The target is DNA topoisomerase IV from Myroides, and the sequence used here may cover just one domain of it.

Target sequence: MKTKLCYLLPCLALFASCYQQERNCANFRTGKFEFVTEIDGVEKKSTFTRTAEYEIEEFEGKIDTSSIRWINDCEFVLQKKHPKNMAEKKAVGIKIITTDGDSCVFEYGLVGDARKERGNLKKIGEL

The starting design, an 88-residue minibinder: QNVGGISVDEVKETLFETAKHMFKNYSTTSAIKARSPVRELREVLNMKNPTREQIVSKVREVVEKLELYDDDDRAFELAQELKKLIGE

Folding the sequences together gives this model.
Amino acid sequence: MKTKLCYLLPCLALFASCYQQERNCANFRTGKFEFVTEIDGVEKKSTFTRTAEYEIEEFEGKIDTSSIRWINDCEFVLQKKHPKNMAEKKAVGIKIITTDGDSCVFEYGLVGDARKERGNLKKIGEL
Amino acid sequence: QNVGGISVDEVKETLFETAKHMFKNYSTTSAIKARSPVRELREVLNMKNPTREQIVSKVREVVEKLELYDDDDRAFELAQELKKLIGE
Repeated sequence: MKTKLCYLLPCLALFASCYQQERNCANFRTGKFEFVTEIDGVEKKSTFTRTAEYEIEEFEGKIDTSSIRWINDCEFVLQKKHPKNMAEKKAVGIKIITTDGDSCVFEYGLVGDARKERGNLKKIGEL
Repeated sequence: QNVGGISVDEVKETLFETAKHMFKNYSTTSAIKARSPVRELREVLNMKNPTREQIVSKVREVVEKLELYDDDDRAFELAQELKKLIGE
């Protein structure tokens, strides 16, 4: 009994450590988020409201709504609901790479395209 | 710098205007389609000795993505300028 319990305790600690290291993607499944990017010293900011079924992006007074489909705990696909051009008809894949509290590094790109970009996302609130 | 009849400086200038237009005027999820090709072409143009083939290949990728923004006259103009700069 004690020997089996001692074995279980170290295994549980290892799993907890791996879980903490691998990602806390659940924290980013819903909520309000901020993504800041910069080009030539000009800061651009998007805010996102993410629900179980939709993500709404607000950018400089413009609002875009996408359906969201999670592939697994840490990967999802966005499809714009009202695409205005052929580029917007293309689905965007998003993968959470690392998490640190309310911040994460994510990778994004067109579904089916090997080229990816990385960004930093901050959770700024709950729904 | 001139590489096989291509002015690297002119391609850089047009690419700078492309990035400025796409990332200033589109939401993040709308501009994403052009971001990687723009970055990759910039990387090639900043190489010490880029080949004509490297430049043409990446310019074509940028043009391909810009043409997906088929409601955007400025993106079309930039794509046509890039084509002209590589002899297409």

The site is a surface of strands and loops with a short helix alongside. It mixes hydrophobic target residues (F35, I39, V92, Y108) with charged ones (D40, E57, K80, R115, E117). The binder lays helix 2 across it, while helix 1 sits by the target's I39 and D40 and the end of helix 3 meets the target's M86 and A87.

All structures and outcomes here are computed predictions, untested by experiment. Each round changes the best design so far, the incumbent, and is compared with it.

Round 1 tries F23L in helix 1, where the phenylalanine rests on the target's I39. Under this change, predicted affinity hardly moves, and the incumbent stays. Leucine touches target I39 and K44, while the binder's S27 parts from target F59. In this setting, either hydrophobic side chain seems to serve.

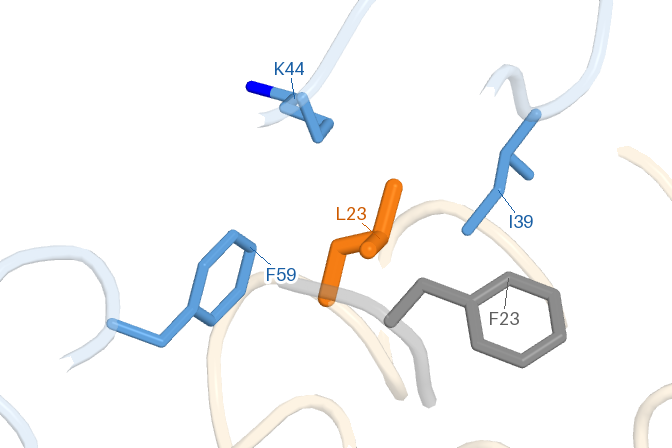
F23L near target I39, K44 and F59, with the old binder laid onto the new pose, the old side chain gray, the new one orange and target residues blue. Dashes in these pictures mark polar contacts in a single prediction; only those that persist from model to model count as bonds in the text.

Round 2 makes Y69L in the loop after helix 3, replacing a tyrosine that lies against the target's A87. The computed verdict is a loss. Leucine only grazes target N85 and A87, and the binder's S30 stops packing against target E88. A branched side chain may fill this spot less well than a flat ring.

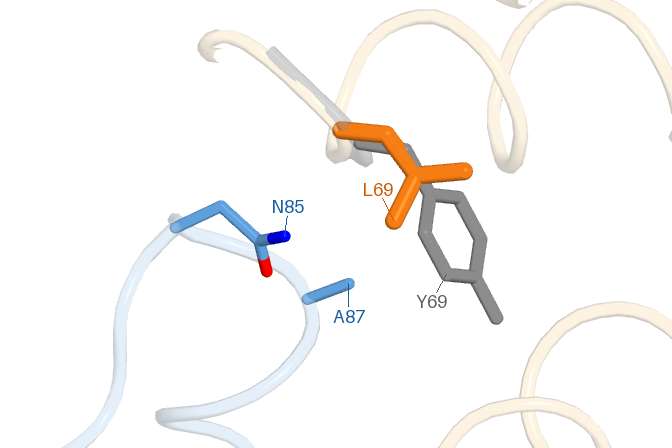
Y69L beside target N85 and A87.

Round 3 pairs Y69L with A19L, at a helix 1 alanine that just brushes the target's I39. With both changes, the binder is expected to bind worse. Its L69 does settle against target A87 this time, but L19 finds no lasting partner, and S30 loses its hold on target E88. Since Y69L is unfavorable alone, the part played by A19L is unclear.

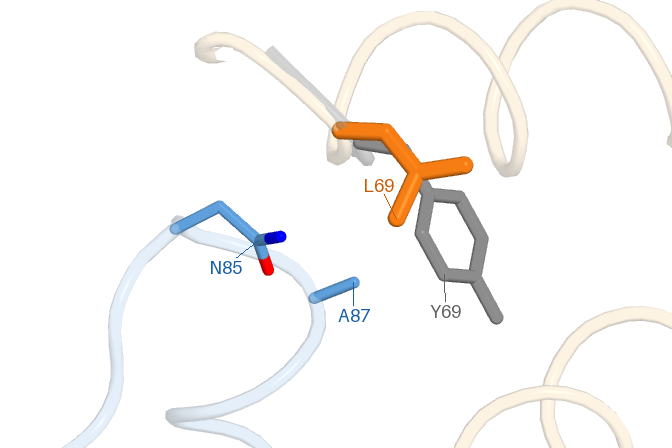
Y69L in the double variant, with target N85 and A87.

Round 4 combines K24R and R35K. The binder's K24, in helix 1, has no stable contact, while R35, in helix 2, hydrogen-bonds to target T37 and leans on target E117. Predicted affinity moves upward, and both changes enter the incumbent.

The new R24 makes a backbone hydrogen bond with target K62. The binder's K35 stays against target E117 and now bonds to target Y108, and its Y26 gains a backbone bond with target K44. The interface may be settling into a better fit, though neither change can be credited alone.

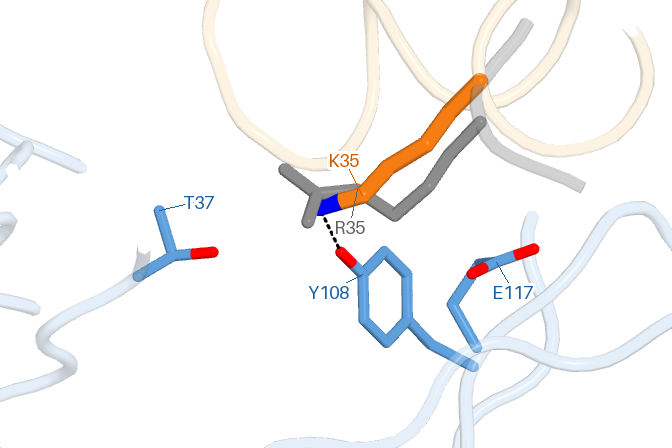
R35K with target T37, Y108 and E117.

Round 5 brings T29W and E61D. In helix 2, T29 touches the target's V92, and in helix 3, E61 forms a salt bridge with the target's R115. The modelled verdict is neutral, so neither is kept. Tryptophan spreads over target F48, L78, V92, I94, F106 and Y108 and hydrogen-bonds to target E55, while aspartate preserves the bridge. Fitting so large a ring may cost as much as it earns, or the two changes may offset each other.

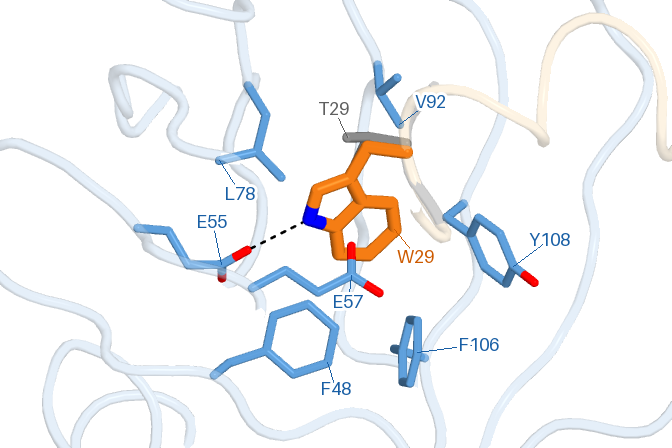
T29W among target F48, E55, E57, L78, V92, F106 and Y108.

Round 6 tests S30Y, at a helix 2 serine that hydrogen-bonds to the target's K80 and E88. If this change is made, the binder is predicted to bind worse. Tyrosine holds no steady contact, and the binder's P37 comes away from target R115. Serine probably works because it keeps a hydroxyl near the backbone, where the far longer tyrosine cannot put one.

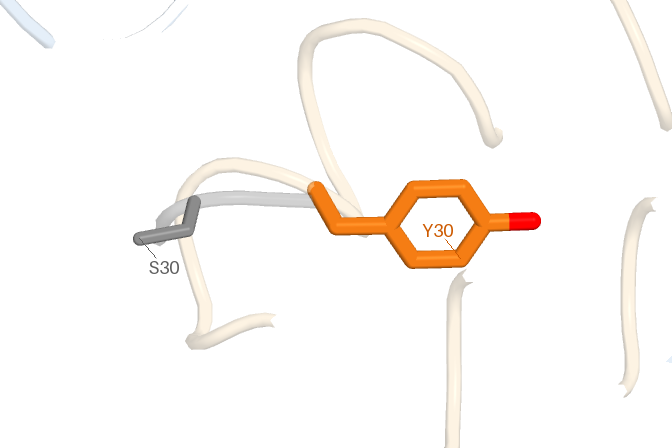
S30Y, with the old binder laid onto the new pose and no target residue close enough to draw.

Round 7 puts S27D in the loop before helix 2, where serine touches target F59 and hydrogen-bonds to target D64. Computed affinity stays about level, and serine remains. Aspartate forms a salt bridge with the target's K80 but also sits near its acidic E57 and D64, so attraction and repulsion plausibly cancel.

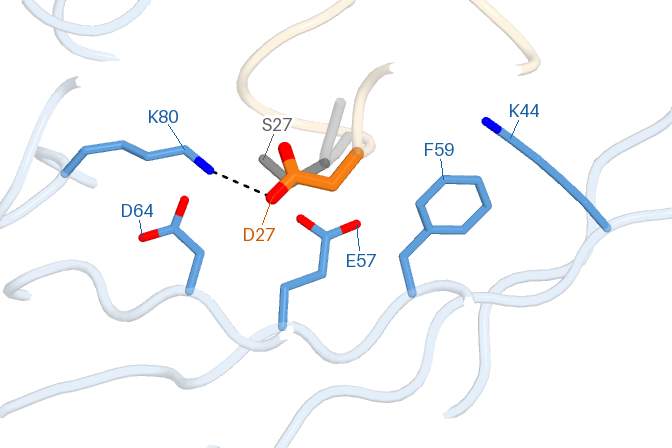
S27D with target K44, E57, F59, D64 and K80.

Round 8 makes R42K, at a helix 2 arginine salt-bridged to the target's D40. The prediction comes out neutral, leaving the incumbent in place. Lysine keeps the charge but makes no lasting contact, which suggests that this bridge adds little. That is common for charges that water can solvate easily.

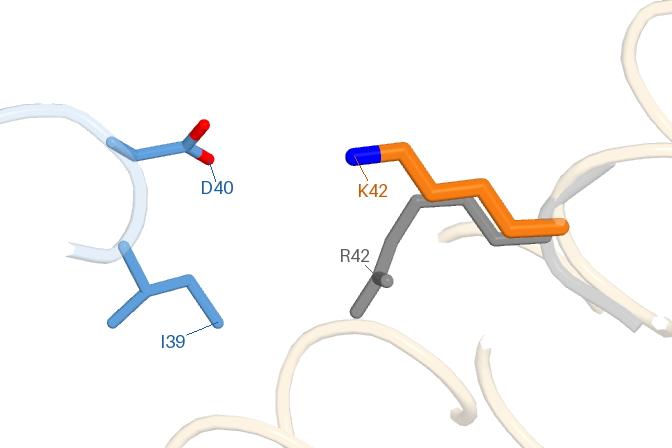
R42K near target I39 and D40.

Round 9 tries E40S, also in helix 2, where glutamate forms a salt bridge with the target's R115. With serine there, the binder is expected to bind far worse. The bridge disappears and its neighbors loosen too: the binder's S36 and P37 no longer rest on target R115, nor its R39 on target E117. The glutamate seems to hold this whole stretch of helix against the target.

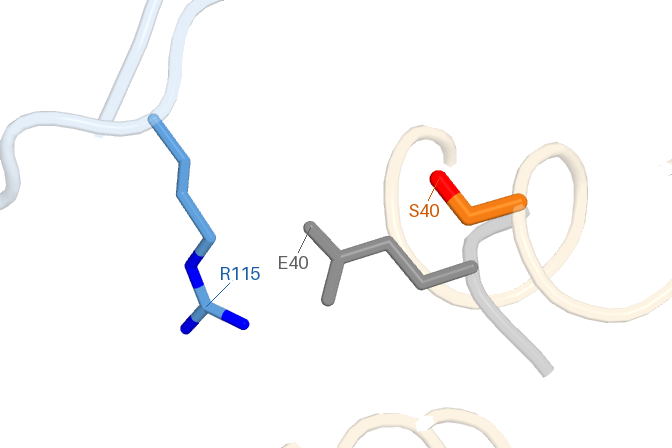
E40S and target R115.

Round 10 makes T29I alone, at the threonine next to the target's V92. Under this change, predicted affinity falls. Isoleucine reaches target F35 and Y108, but the binder's F23 loses a backbone hydrogen bond with target K44, perhaps through a shift in the pose. As in the tryptophan variant, new hydrophobic contacts here do not add up to a better design.

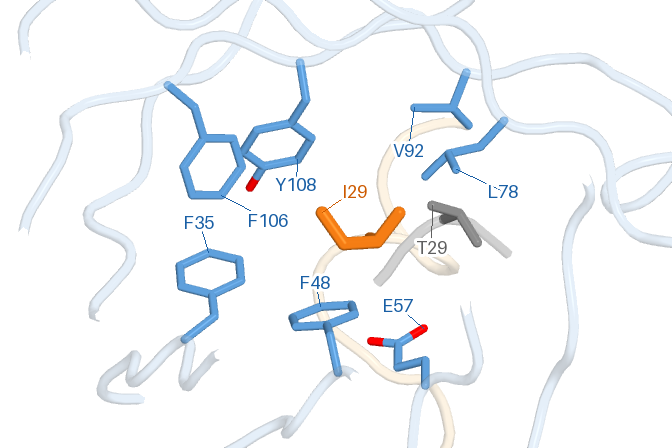
T29I among target F35, F48, E57, L78, V92, F106 and Y108.

Round 11 tests R39H. This helix 2 arginine lies along the target's E117 and forms a salt bridge with it. The computed result is a loss. Histidine keeps no stable contact, probably because it is shorter and mostly uncharged at neutral pH.

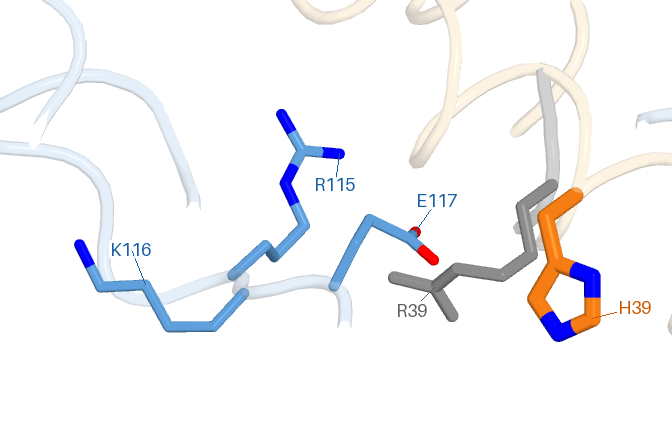
R39H with target R115, K116 and E117.

Round 12 makes E61N, at the helix 3 glutamate that pairs with the target's R115. The binder is predicted to bind about equally well, and the incumbent is unchanged. Asparagine gives up the bridge, while the binder's T28 and T29 gain hydrogen bonds to target S46 and E57. The binder's E40 and E61 share the same target arginine, yet E40 appears to matter much more.

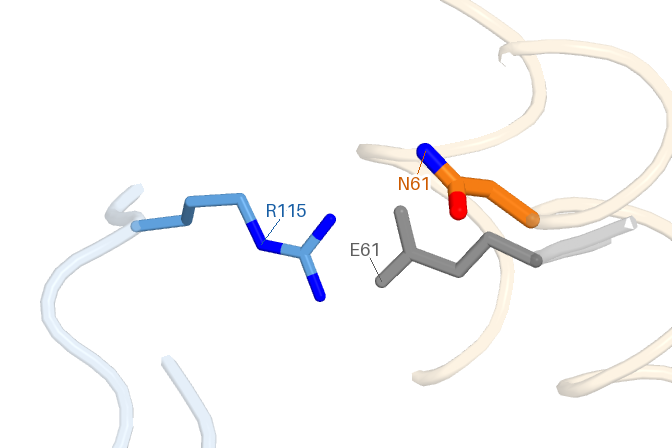
E61N and target R115.

Round 13 joins A19M and F23E in helix 1. In the incumbent, A19 rests on target I39, while F23 covers target I39, V42, E43 and K44 and has a backbone hydrogen bond with the last. Modelled affinity moves downward.

Methionine finds no steady partner, glutamate keeps only target I39, and the binder's Y26 loses its backbone bond with target K44. A charge probably suits this partly hydrophobic patch poorly, and position 19 may lack room for bulk, but the effects cannot be separated.

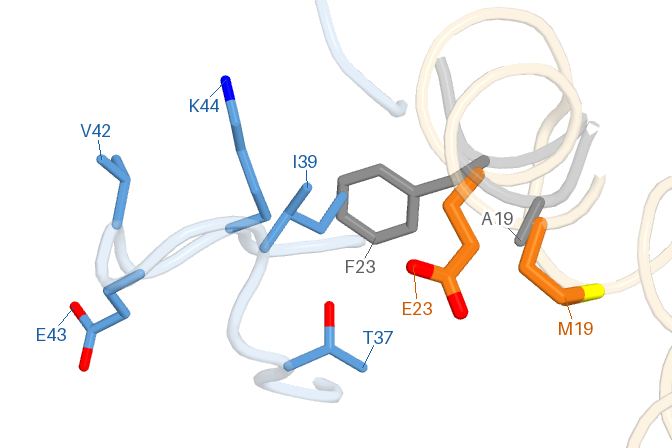
F23E and A19M with target T37, I39, V42, E43 and K44.

Round 14 tries L68G at the end of helix 3. Leucine nestles against the target's M86 and A87 and bonds to both, backbone to backbone. The predicted verdict is neutral, so leucine stays. Glycine loses the packing but keeps the hydrogen bonds, suggesting that the main chain does most of the work here.

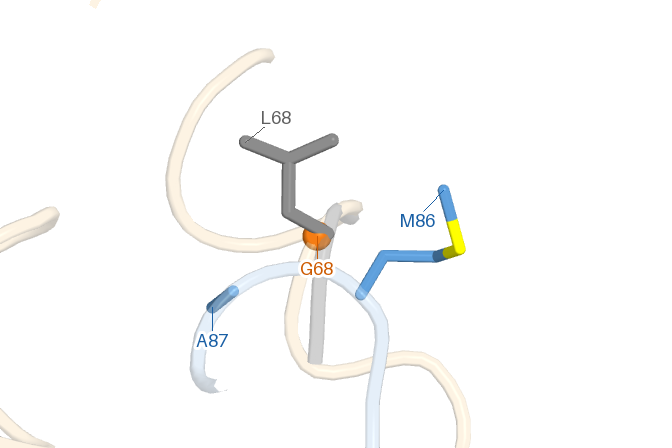
L68G beside target M86 and A87.

Round 15 makes Y69F, removing the hydroxyl from the loop tyrosine that sits on the target's A87. With this change the binder is expected to bind better, and it becomes the incumbent. Phenylalanine keeps the same contact, while farther off the binder's L15 meets target D40 and its T28 bonds to target S46. Taken with Y69L, this points to a preference for the ring, though the local contacts do not explain why losing the hydroxyl helps.

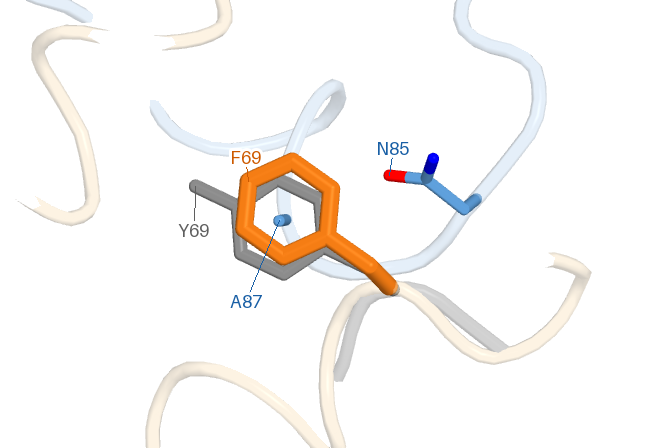
Y69F beside target N85 and A87.

Round 16 applies F23L to this incumbent, whose phenylalanine touches target T37, E38, I39, V42, E43 and K44. Predicted affinity rises, and the change is kept. Leucine lies against target T37, I39, V42 and E43 and retains the backbone bond with target K44. The binder's K35 trades a hydrogen bond to target T37 for a salt bridge with target E38, its S27 bonds to target K80, and its I32 regains target V92.

The same change is neutral in round 1. The smaller side chain may pay off only once helix 1 lies more fully along these target residues.

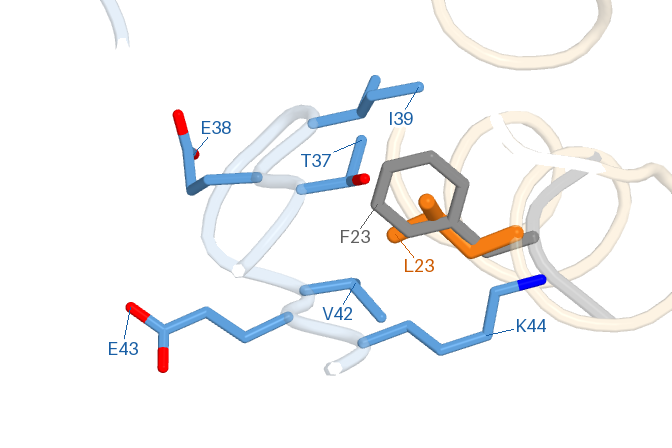
F23L with target T37, E38, I39, V42, E43 and K44.

The best design of the series carries F23L, K24R, R35K and Y69F. It is predicted to bind far better than the start, and its interface is modelled with confidence.

Final sequence: QNVGGISVDEVKETLFETAKHMLRNYSTTSAIKAKSPVRELREVLNMKNPTREQIVSKVREVVEKLELFDDDDRAFELAQELKKLIGE

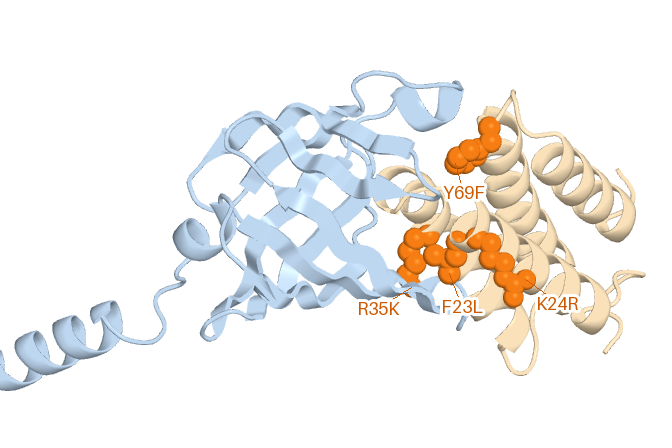
The whole final complex, with the target pale blue, the binder pale orange and side chains that differ from the start as orange spheres.

For this target, the predictions favor a binder anchored through helix 2: glutamate at 40 facing target R115, arginine at 39 facing target E117, and a small hydrogen-bonding serine at 30 for target K80 and E88. The binder's T28 and I32 cover target F35, V92 and Y108, though neither is varied here. On the flanks, the favored residues are leucine at 23, over target I39 and V42, and phenylalanine at 69, on target A87. Arginine at 24 and lysine at 35 are favored as a pair.

Binder positions 27, 42 and 61 tolerate the replacements tried, and 68 seems to need mainly its backbone. The predictions argue against removing the charges at 39 and 40, putting a large ring at 30, or using isoleucine at 29 or leucine at 69. Bulk at 19 and an acid at 23 also look best avoided, although both appear only alongside another change.